Mutating a nanobody against ribosomal protein eL22

The starting design was a nanobody modelled against eL22, a protein of the large ribosomal subunit. Every structure and binding effect described here was predicted by computation rather than measured.

Target sequence: SSTIPPLLKKQSTKGGKKKKQILKFTLDCTHPVEDGIMDAANFEQFLQERIKVNGKAGNLGGGAIAIERSKSKITVTSEVPLSKRYLKYLTKKYLKKNNLRDWLRVVANTKESYELRYFQINQDEEEEEDED

Starting nanobody: QVQLQESGGGLVQAGSSLRLACAATGSFIEIVLGGWYRQAPGKQRGMVAIINESGSTLYADSVKGRFTISRDNAKNTVYLQMNSLKPEDTATYYCHARVSDEDNTDGELDRYWGQGTQVTVSS

The predicted pose of the binder on its target:
Amino acid sequence: SSTIPPLLKKQSTKGGKKKKQILKFTLDCTHPVEDGIMDAANFEQFLQERIKVNGKAGNLGGGAIAIERSKSKITVTSEVPLSKRYLKYLTKKYLKKNNLRDWLRVVANTKESYELRYFQINQDEEEEEDED
Amino acid sequence: QVQLQESGGGLVQAGSSLRLACAATGSFIEIVLGGWYRQAPGKQRGMVAIINESGSTLYADSVKGRFTISRDNAKNTVYLQMNSLKPEDTATYYCHARVSDEDNTDGELDRYWGQGTQVTVSS
Repeated sequence: SSTIPPLLKKQSTKGGKKKKQILKFTLDCTHPVEDGIMDAANFEQFLQERIKVNGKAGNLGGGAIAIERSKSKITVTSEVPLSKRYLKYLTKKYLKKNNLRDWLRVVANTKESYELRYFQINQDEEEEEDED
Repeated sequence: QVQLQESGGGLVQAGSSLRLACAATGSFIEIVLGGWYRQAPGKQRGMVAIINESGSTLYADSVKGRFTISRDNAKNTVYLQMNSLKPEDTATYYCHARVSDEDNTDGELDRYWGQGTQVTVSS
């Protein structure tokens, strides 16, 4: 039988399986936790209860999302689409629920992470203008 | 260089009041978060009260209604007014501050502790 060049067939050319993409985001709560104003375990539990997958909260997508905490850093690992911005939104809701919005901002420090930083009147006003 | 100097501790009887002060020294510094922590013998250091730049405060449950934290920005000083003192308030009290200065360009706040002042409340 004739063979197709390897570039074209990849031969055994496989069916169109998508590569599994693992997303990993870190929420760094070190400063407020070490200062005693935030409980990292409580925040971890809040995330477990509130992250929605396909409109359903409370089961982390049947195991598609894993939440792990190492001291004051929380890592969210996802086998399904999960946006970094959604985690910012949930973190802000946690801060509001716990009366911490006057204290903490959720700041991106890398592409895959957020840090909770204390609000600074002059610097936070300047950053908000620049983000516009 | 930032230094925190505590004052106001002492030995008092239960029901008495004390006022602690913590002055931060350094050129062009600003206290972004000020606080008081305490450590009794054999215990871990724990938060008592904290205050931010806008004047928002948080207190440990054990001191709510009895202690008041305040600040004087012109003096870079944080105060803890302690009323209705109990023997269980006996501890070394430490001033804590996170500060900014003109060299802090990334929003990261340096953390400082005082050397501690003893508060002893006799029954």

Residues are numbered sequentially along each chain, not by an antibody scheme. The nanobody's CDR2 loop gathered Ile50, Asn52, Ser56 and Leu58 around target Trp103, while in CDR1, Val32 met target Gln120 and Leu33 lay against target Trp103 and Tyr118. From CDR3, Arg98 and Arg111 formed salt bridges with target Glu34 and Asp35, and the loop's backbone hydrogen-bonded to target Arg117 and Gln120. Each trial mutated the best nanobody so far, called the parent, and only improvements were carried forward.

1. Incorporating Leu33Val and Glu102Tyr was predicted to boost affinity, and this variant became the parent. The shorter valine kept target Tyr118 but no longer reached Trp103, and binder His96 lost its hydrogen bond to target Asp35. Position 102 in CDR3 made no lasting contact before or after. These contacts did not explain the gain, and neither mutation could be credited alone.

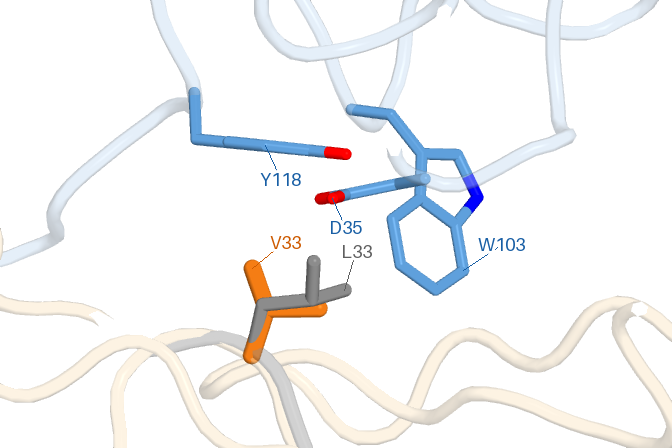
Leu33Val is shown with the old side chain in gray, the new one in orange, and target Asp35, Trp103 and Tyr118 in blue. Only one of the repeated predictions is pictured each time, with dashes for its possible hydrogen bonds; only those that persist from model to model count as bonds in the text.

2. Predicted binding, given Ile50Lys and Leu58Ile, dropped sharply. Lys50 still lay against target Ile37 and Trp103, but Ile58 kept only Trp103, the nanobody shifted, and its Arg111 lost the salt bridge to target Asp35. Placing a charge between nonpolar side chains was probably costly, although the altered branching at position 58 may have contributed.

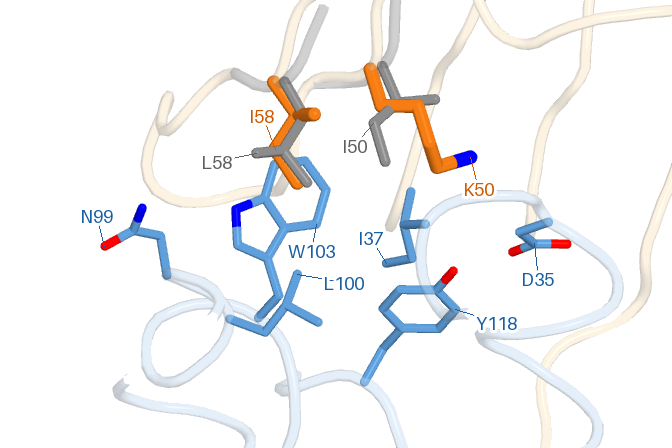
Ile50Lys and Leu58Ile with target Ile37, Leu100 and Trp103.

3. Against the target, the Arg98Thr variant was predicted to perform far worse than the parent. Arginine had rested against target His31, Asp35 and Tyr118 while pairing with the charges of Glu34 and Asp35. With threonine, the nanobody could not be placed reliably. A short, neutral side chain presumably supplied neither the reach nor the charge this site needed.

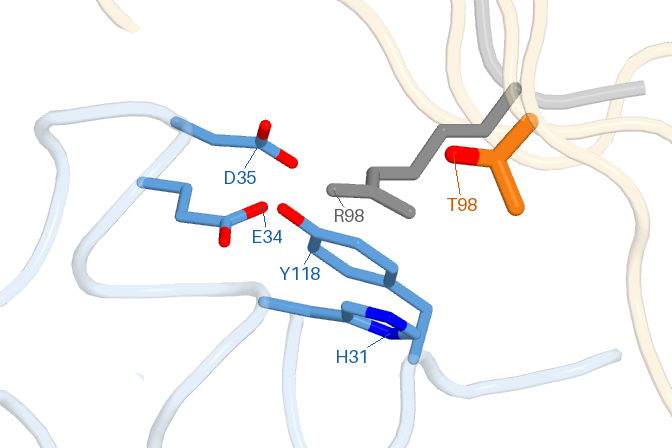
Arg98Thr with target His31, Glu34, Asp35 and Tyr118.

4. Introducing Leu58Asn left the computed affinity about the same, and the parent was retained. Like leucine, asparagine contacted target Ile37 and Trp103, while binder Met47 gained a contact with target Gly36. Position 58 apparently tolerated a polar side chain of similar size.

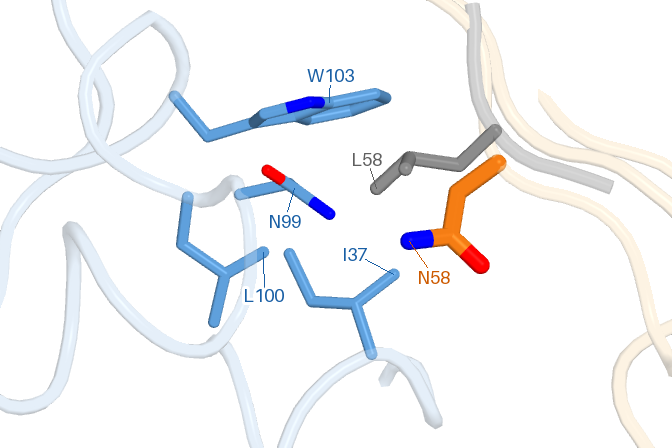
Leu58Asn with target Ile37, Asn99, Leu100 and Trp103.

5. With Ile51Leu, modelled binding stayed roughly level, and the mutation was not kept. Either isomer at this CDR2 position only grazed target Trp103, so moving a methyl branch probably changed little at the interface.

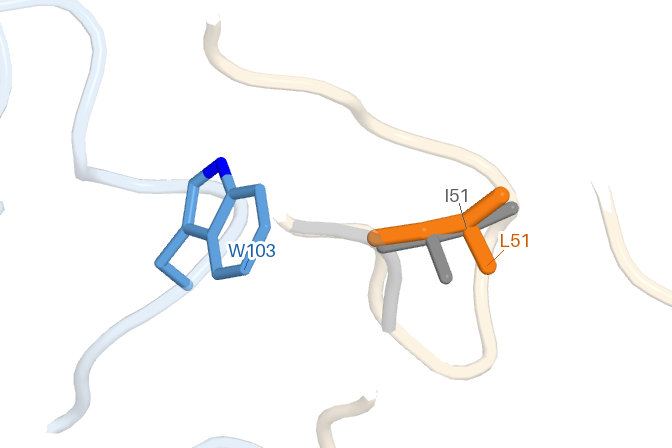
Ile51Leu with target Trp103.

6. The variant carrying Val32Lys and Leu58Ser fared far worse than the parent in the prediction. No dependable binding arrangement emerged, so the new contacts were unknown. Lysine may have fitted poorly where valine had met target Gln120, or serine may have been too small to cover target Ile37 and Trp103.

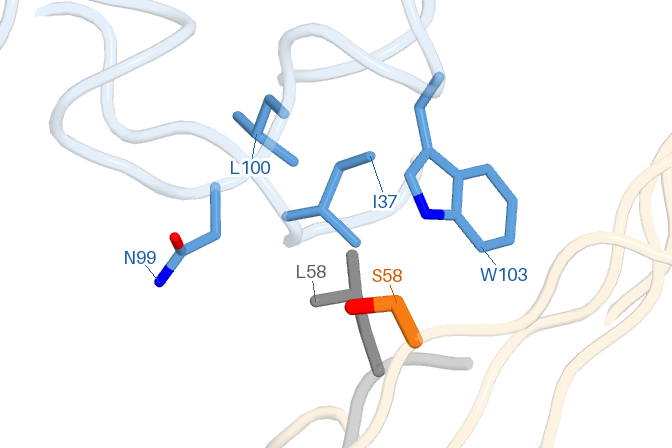
Leu58Ser with target Ile37, Asn99, Leu100 and Trp103.

7. Incorporating Arg98Tyr was predicted to reduce affinity greatly. Tyrosine preserved the packing against target His31, Asp35 and Tyr118, but a hydrogen bond to Asp35 replaced the salt bridges. Binder Arg111 also ceased to pack against target Glu34. Filling the space appeared insufficient without a positive charge to complement the acidic patch.

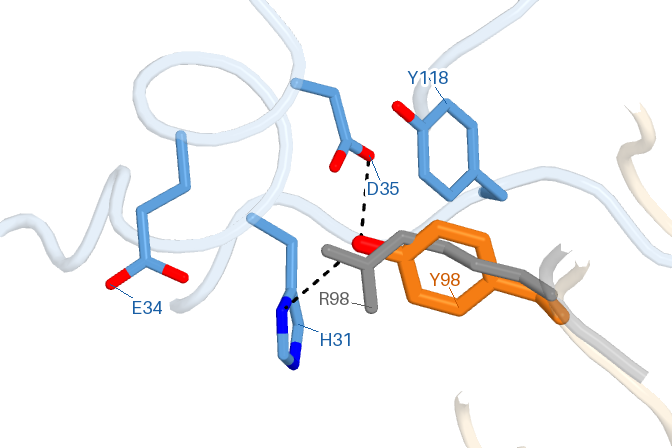
Arg98Tyr with target His31, Glu34, Asp35 and Tyr118.

8. Given Ser56Asn and Leu58Lys, predicted binding rose, and both mutations entered the parent. Asn56 stayed against target Trp103. Lys58 retained target Ile37 and Trp103, added Leu100 and hydrogen-bonded to the backbone of Asn99, although binder Arg111 lost its salt bridge to target Asp35. Lysine can lay its hydrocarbon stem along a nonpolar surface while its amine reaches a carbonyl. This was a plausible source of the gain, but neither mutation was tested alone.

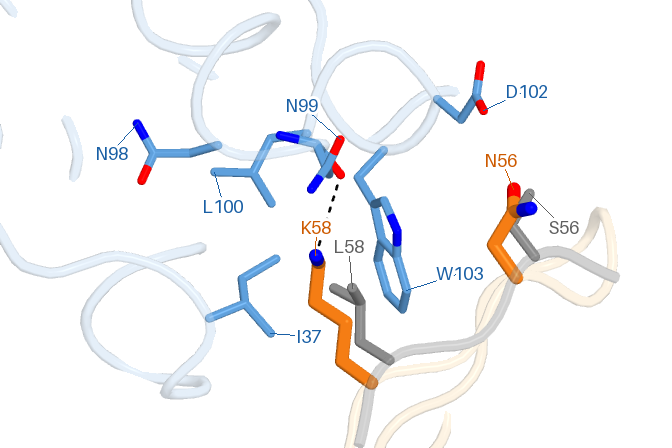
Ser56Asn and Leu58Lys with target Ile37, Asn99, Leu100 and Trp103.

9. The variant with Arg98His and Leu109Thr was computed to perform worse than the parent. Histidine kept arginine's packing partners and hydrogen-bonded to target Asp35 but, being mostly neutral, formed no salt bridge. In CDR3, Thr109 only brushed target His31 and Gln120, whereas leucine had rested on Gln120. Binder Arg111 gained target His31, and binder Lys58 lost target Leu100. Either mutation could have contributed to the decline.

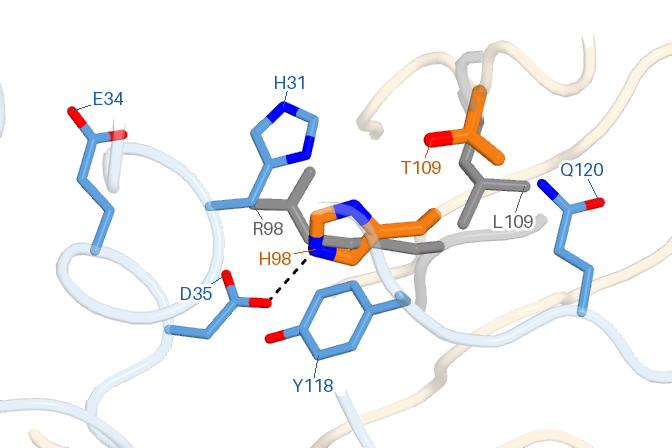
Arg98His and Leu109Thr with target His31, Glu34, Asp35, Tyr118 and Gln120.

10. Combining Glu53Asn with Arg98Tyr severely reduced the expected affinity. Glu53 in CDR2 had contacted target Ile121 and hydrogen-bonded to its backbone, but the variant gave no trustworthy model of the complex. Because Arg98Tyr had been harmful alone, the effect of Glu53Asn remained uncertain.

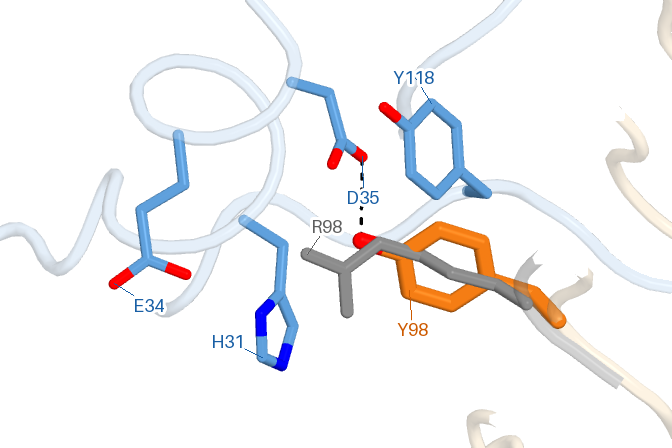
Arg98Tyr with target His31, Glu34, Asp35 and Tyr118.

11. Modelled binding, given Asn52Leu, dropped. Leucine stayed against target Trp103 and added Tyr118, and binder Ile50 gained a contact with target Asp35. However, leucine could not reproduce asparagine's hydrogen bond to the backbone of target Asp102. That bond seemed to be worth more than the extra packing.

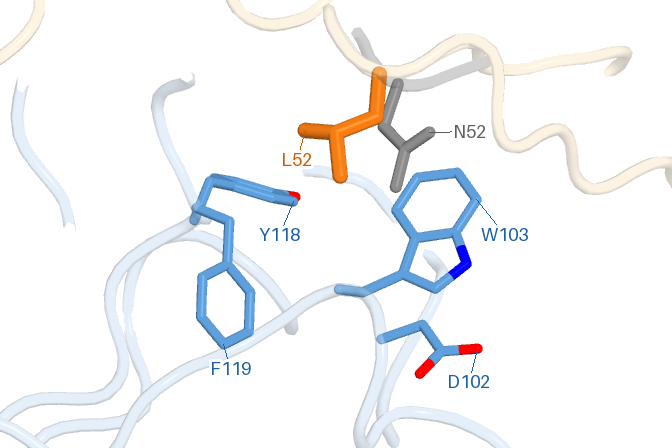
Asn52Leu with target Asp102, Trp103, Tyr118 and Phe119.

12. Against the target, the variant with His96Arg and Arg98Tyr was predicted to do far worse than the parent. His96 in CDR3 had scarcely reached target Asp35, whereas Arg96 formed salt bridges with Glu34 and Asp35, the very pairings lost at binder position 98. Yet binder Tyr37 and Lys58 lost their hydrogen bonds to the target backbone, and binder Ile50 left target Ile37. A charge supplied from a nearby position apparently could not stand in for Arg98.

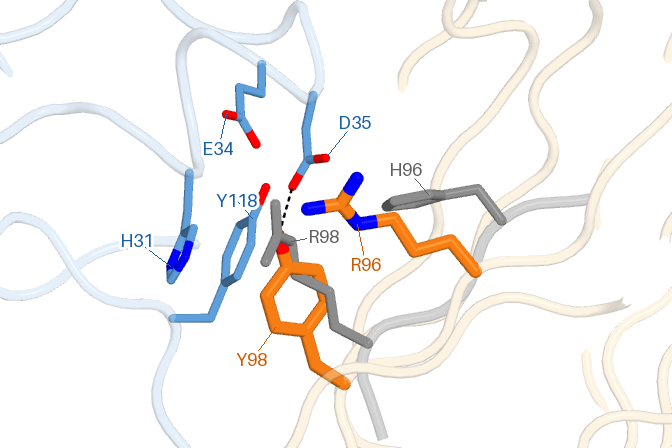
His96Arg and Arg98Tyr with target His31, Glu34, Asp35 and Tyr118.

13. Incorporating Val33Tyr and Ser100Gly greatly reduced the computed affinity. Tyr33 contacted target Asp35 and Trp103 as well as Tyr118, and Gly100 gave up serine's faint contact with target Gln120. Binder Arg111 regained its salt bridge to target Asp35, but binder Lys58 lost target Ile37 and Asn99. The large ring may have crowded the interface, or glycine may have loosened CDR3.

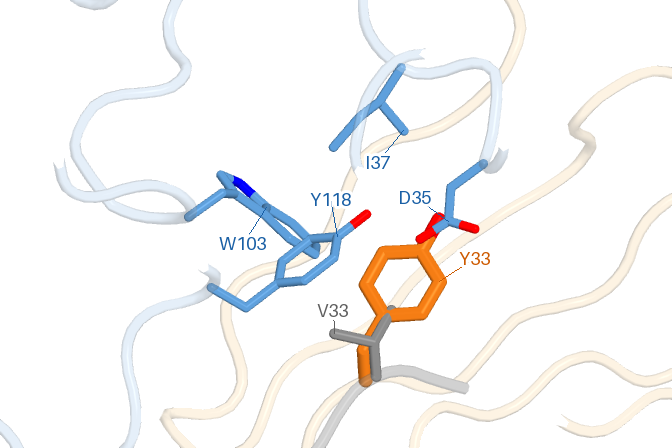
Val33Tyr with target Asp35, Ile37, Trp103 and Tyr118.

14. With Arg98Tyr alone, now in the parent containing Asn56 and Lys58, predicted binding fell steeply. Tyrosine again exchanged the salt bridges for a hydrogen bond to target Asp35, and binder Lys58 lost its hold on target Asn99 and Leu100. New contacts, including a hydrogen bond from binder Ser100 to target Gln120, evidently did not compensate.

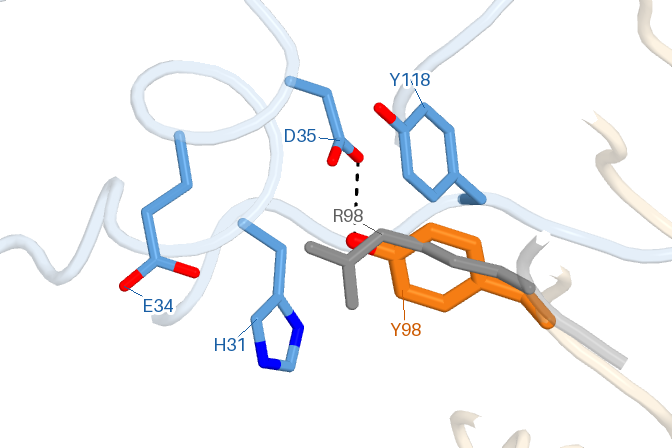
Arg98Tyr with target His31, Glu34, Asp35 and Tyr118.

15. The variant pairing Arg98Tyr with Arg111Lys performed far worse than the parent in the model. Tyr98 hydrogen-bonded to target His31 and Asp35, and Lys111 kept the salt bridge to target Glu34 without arginine's packing there. The charge missing from position 98 remained the likeliest explanation.

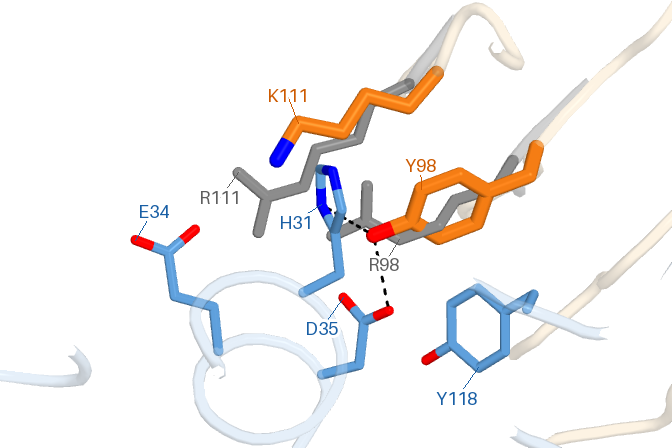
Arg98Tyr and Arg111Lys with target His31, Glu34, Asp35 and Tyr118.

16. Introducing Glu30Ser was predicted to raise affinity, and the variant became the parent. Glutamate at this CDR1 position had hydrogen-bonded to target Asn122, whereas serine made no persistent contact. Elsewhere, binder Leu109 regained its packing against target Tyr118. Removing a negative charge near the target's acidic tail may have helped, although the local contacts alone did not explain the gain.

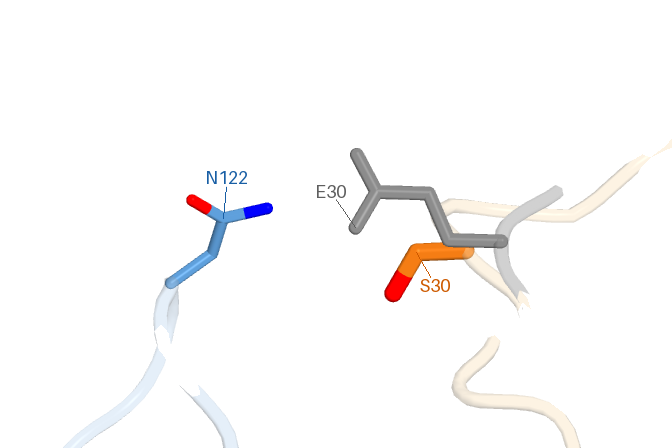
Glu30Ser with target Asn122.

17. Computed binding, given Arg98Tyr and Arg111Ser, dropped sharply. Tyr98 hydrogen-bonded to target His31 and Asp35, Ser111 made no stable contact, and binder Leu109 came away from target Tyr118. Neither mutated position now paired with target Glu34, which probably left the acidic patch poorly complemented.

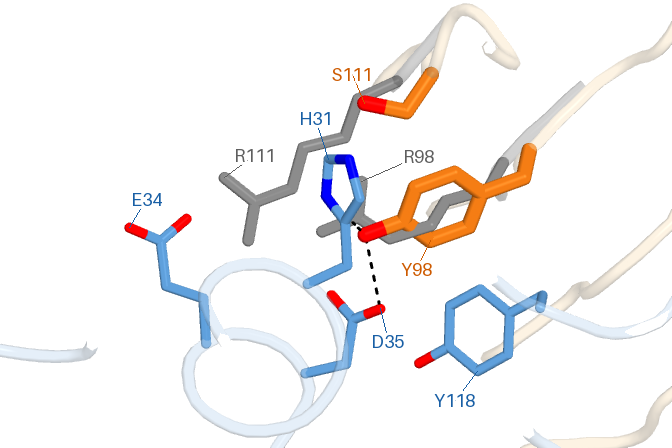
Arg98Tyr and Arg111Ser with target His31, Glu34, Asp35 and Tyr118.

The best design was the parent established in trial 16. It carried Glu30Ser, Leu33Val, Ser56Asn, Leu58Lys and Glu102Tyr, had a confidently modelled interface, and was predicted to bind far better than the starting design.

Final nanobody: QVQLQESGGGLVQAGSSLRLACAATGSFISIVVGGWYRQAPGKQRGMVAIINESGNTKYADSVKGRFTISRDNAKNTVYLQMNSLKPEDTATYYCHARVSDYDNTDGELDRYWGQGTQVTVSS

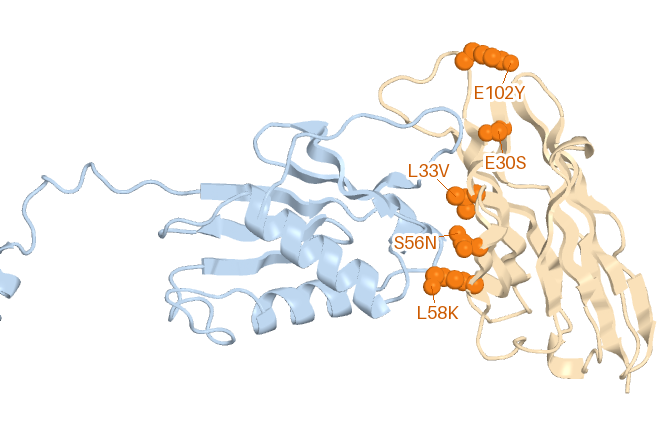
The whole final complex, with the target in pale blue, the binder in pale orange and the side chains that differ from the start as orange spheres.

Above all, the predictions favored arginine at binder position 98, where it combined packing against target His31 and Tyr118 with salt bridges to Glu34 and Asp35, supported by binder Arg111. Around target Ile37 and Trp103, they favored a nonpolar residue at binder position 50, with Asn52 and Lys58 hydrogen-bonding to the target backbone and Asn56 alongside. The preferred design also had compact valines at positions 32 and 33, a small neutral residue at 30, and leucine at 109 against target Tyr118 and Gln120.

The predictions argued against replacing binder Arg98, even with a charge restored nearby, and against trading the hydrogen bond of Asn52 for nonpolar bulk. Lysine at 32 or 50 and a large ring at 33 were also suspect, though each was tested only alongside another mutation. Throughout, this target appeared to reward well-placed charges and backbone hydrogen bonds more than added contact alone.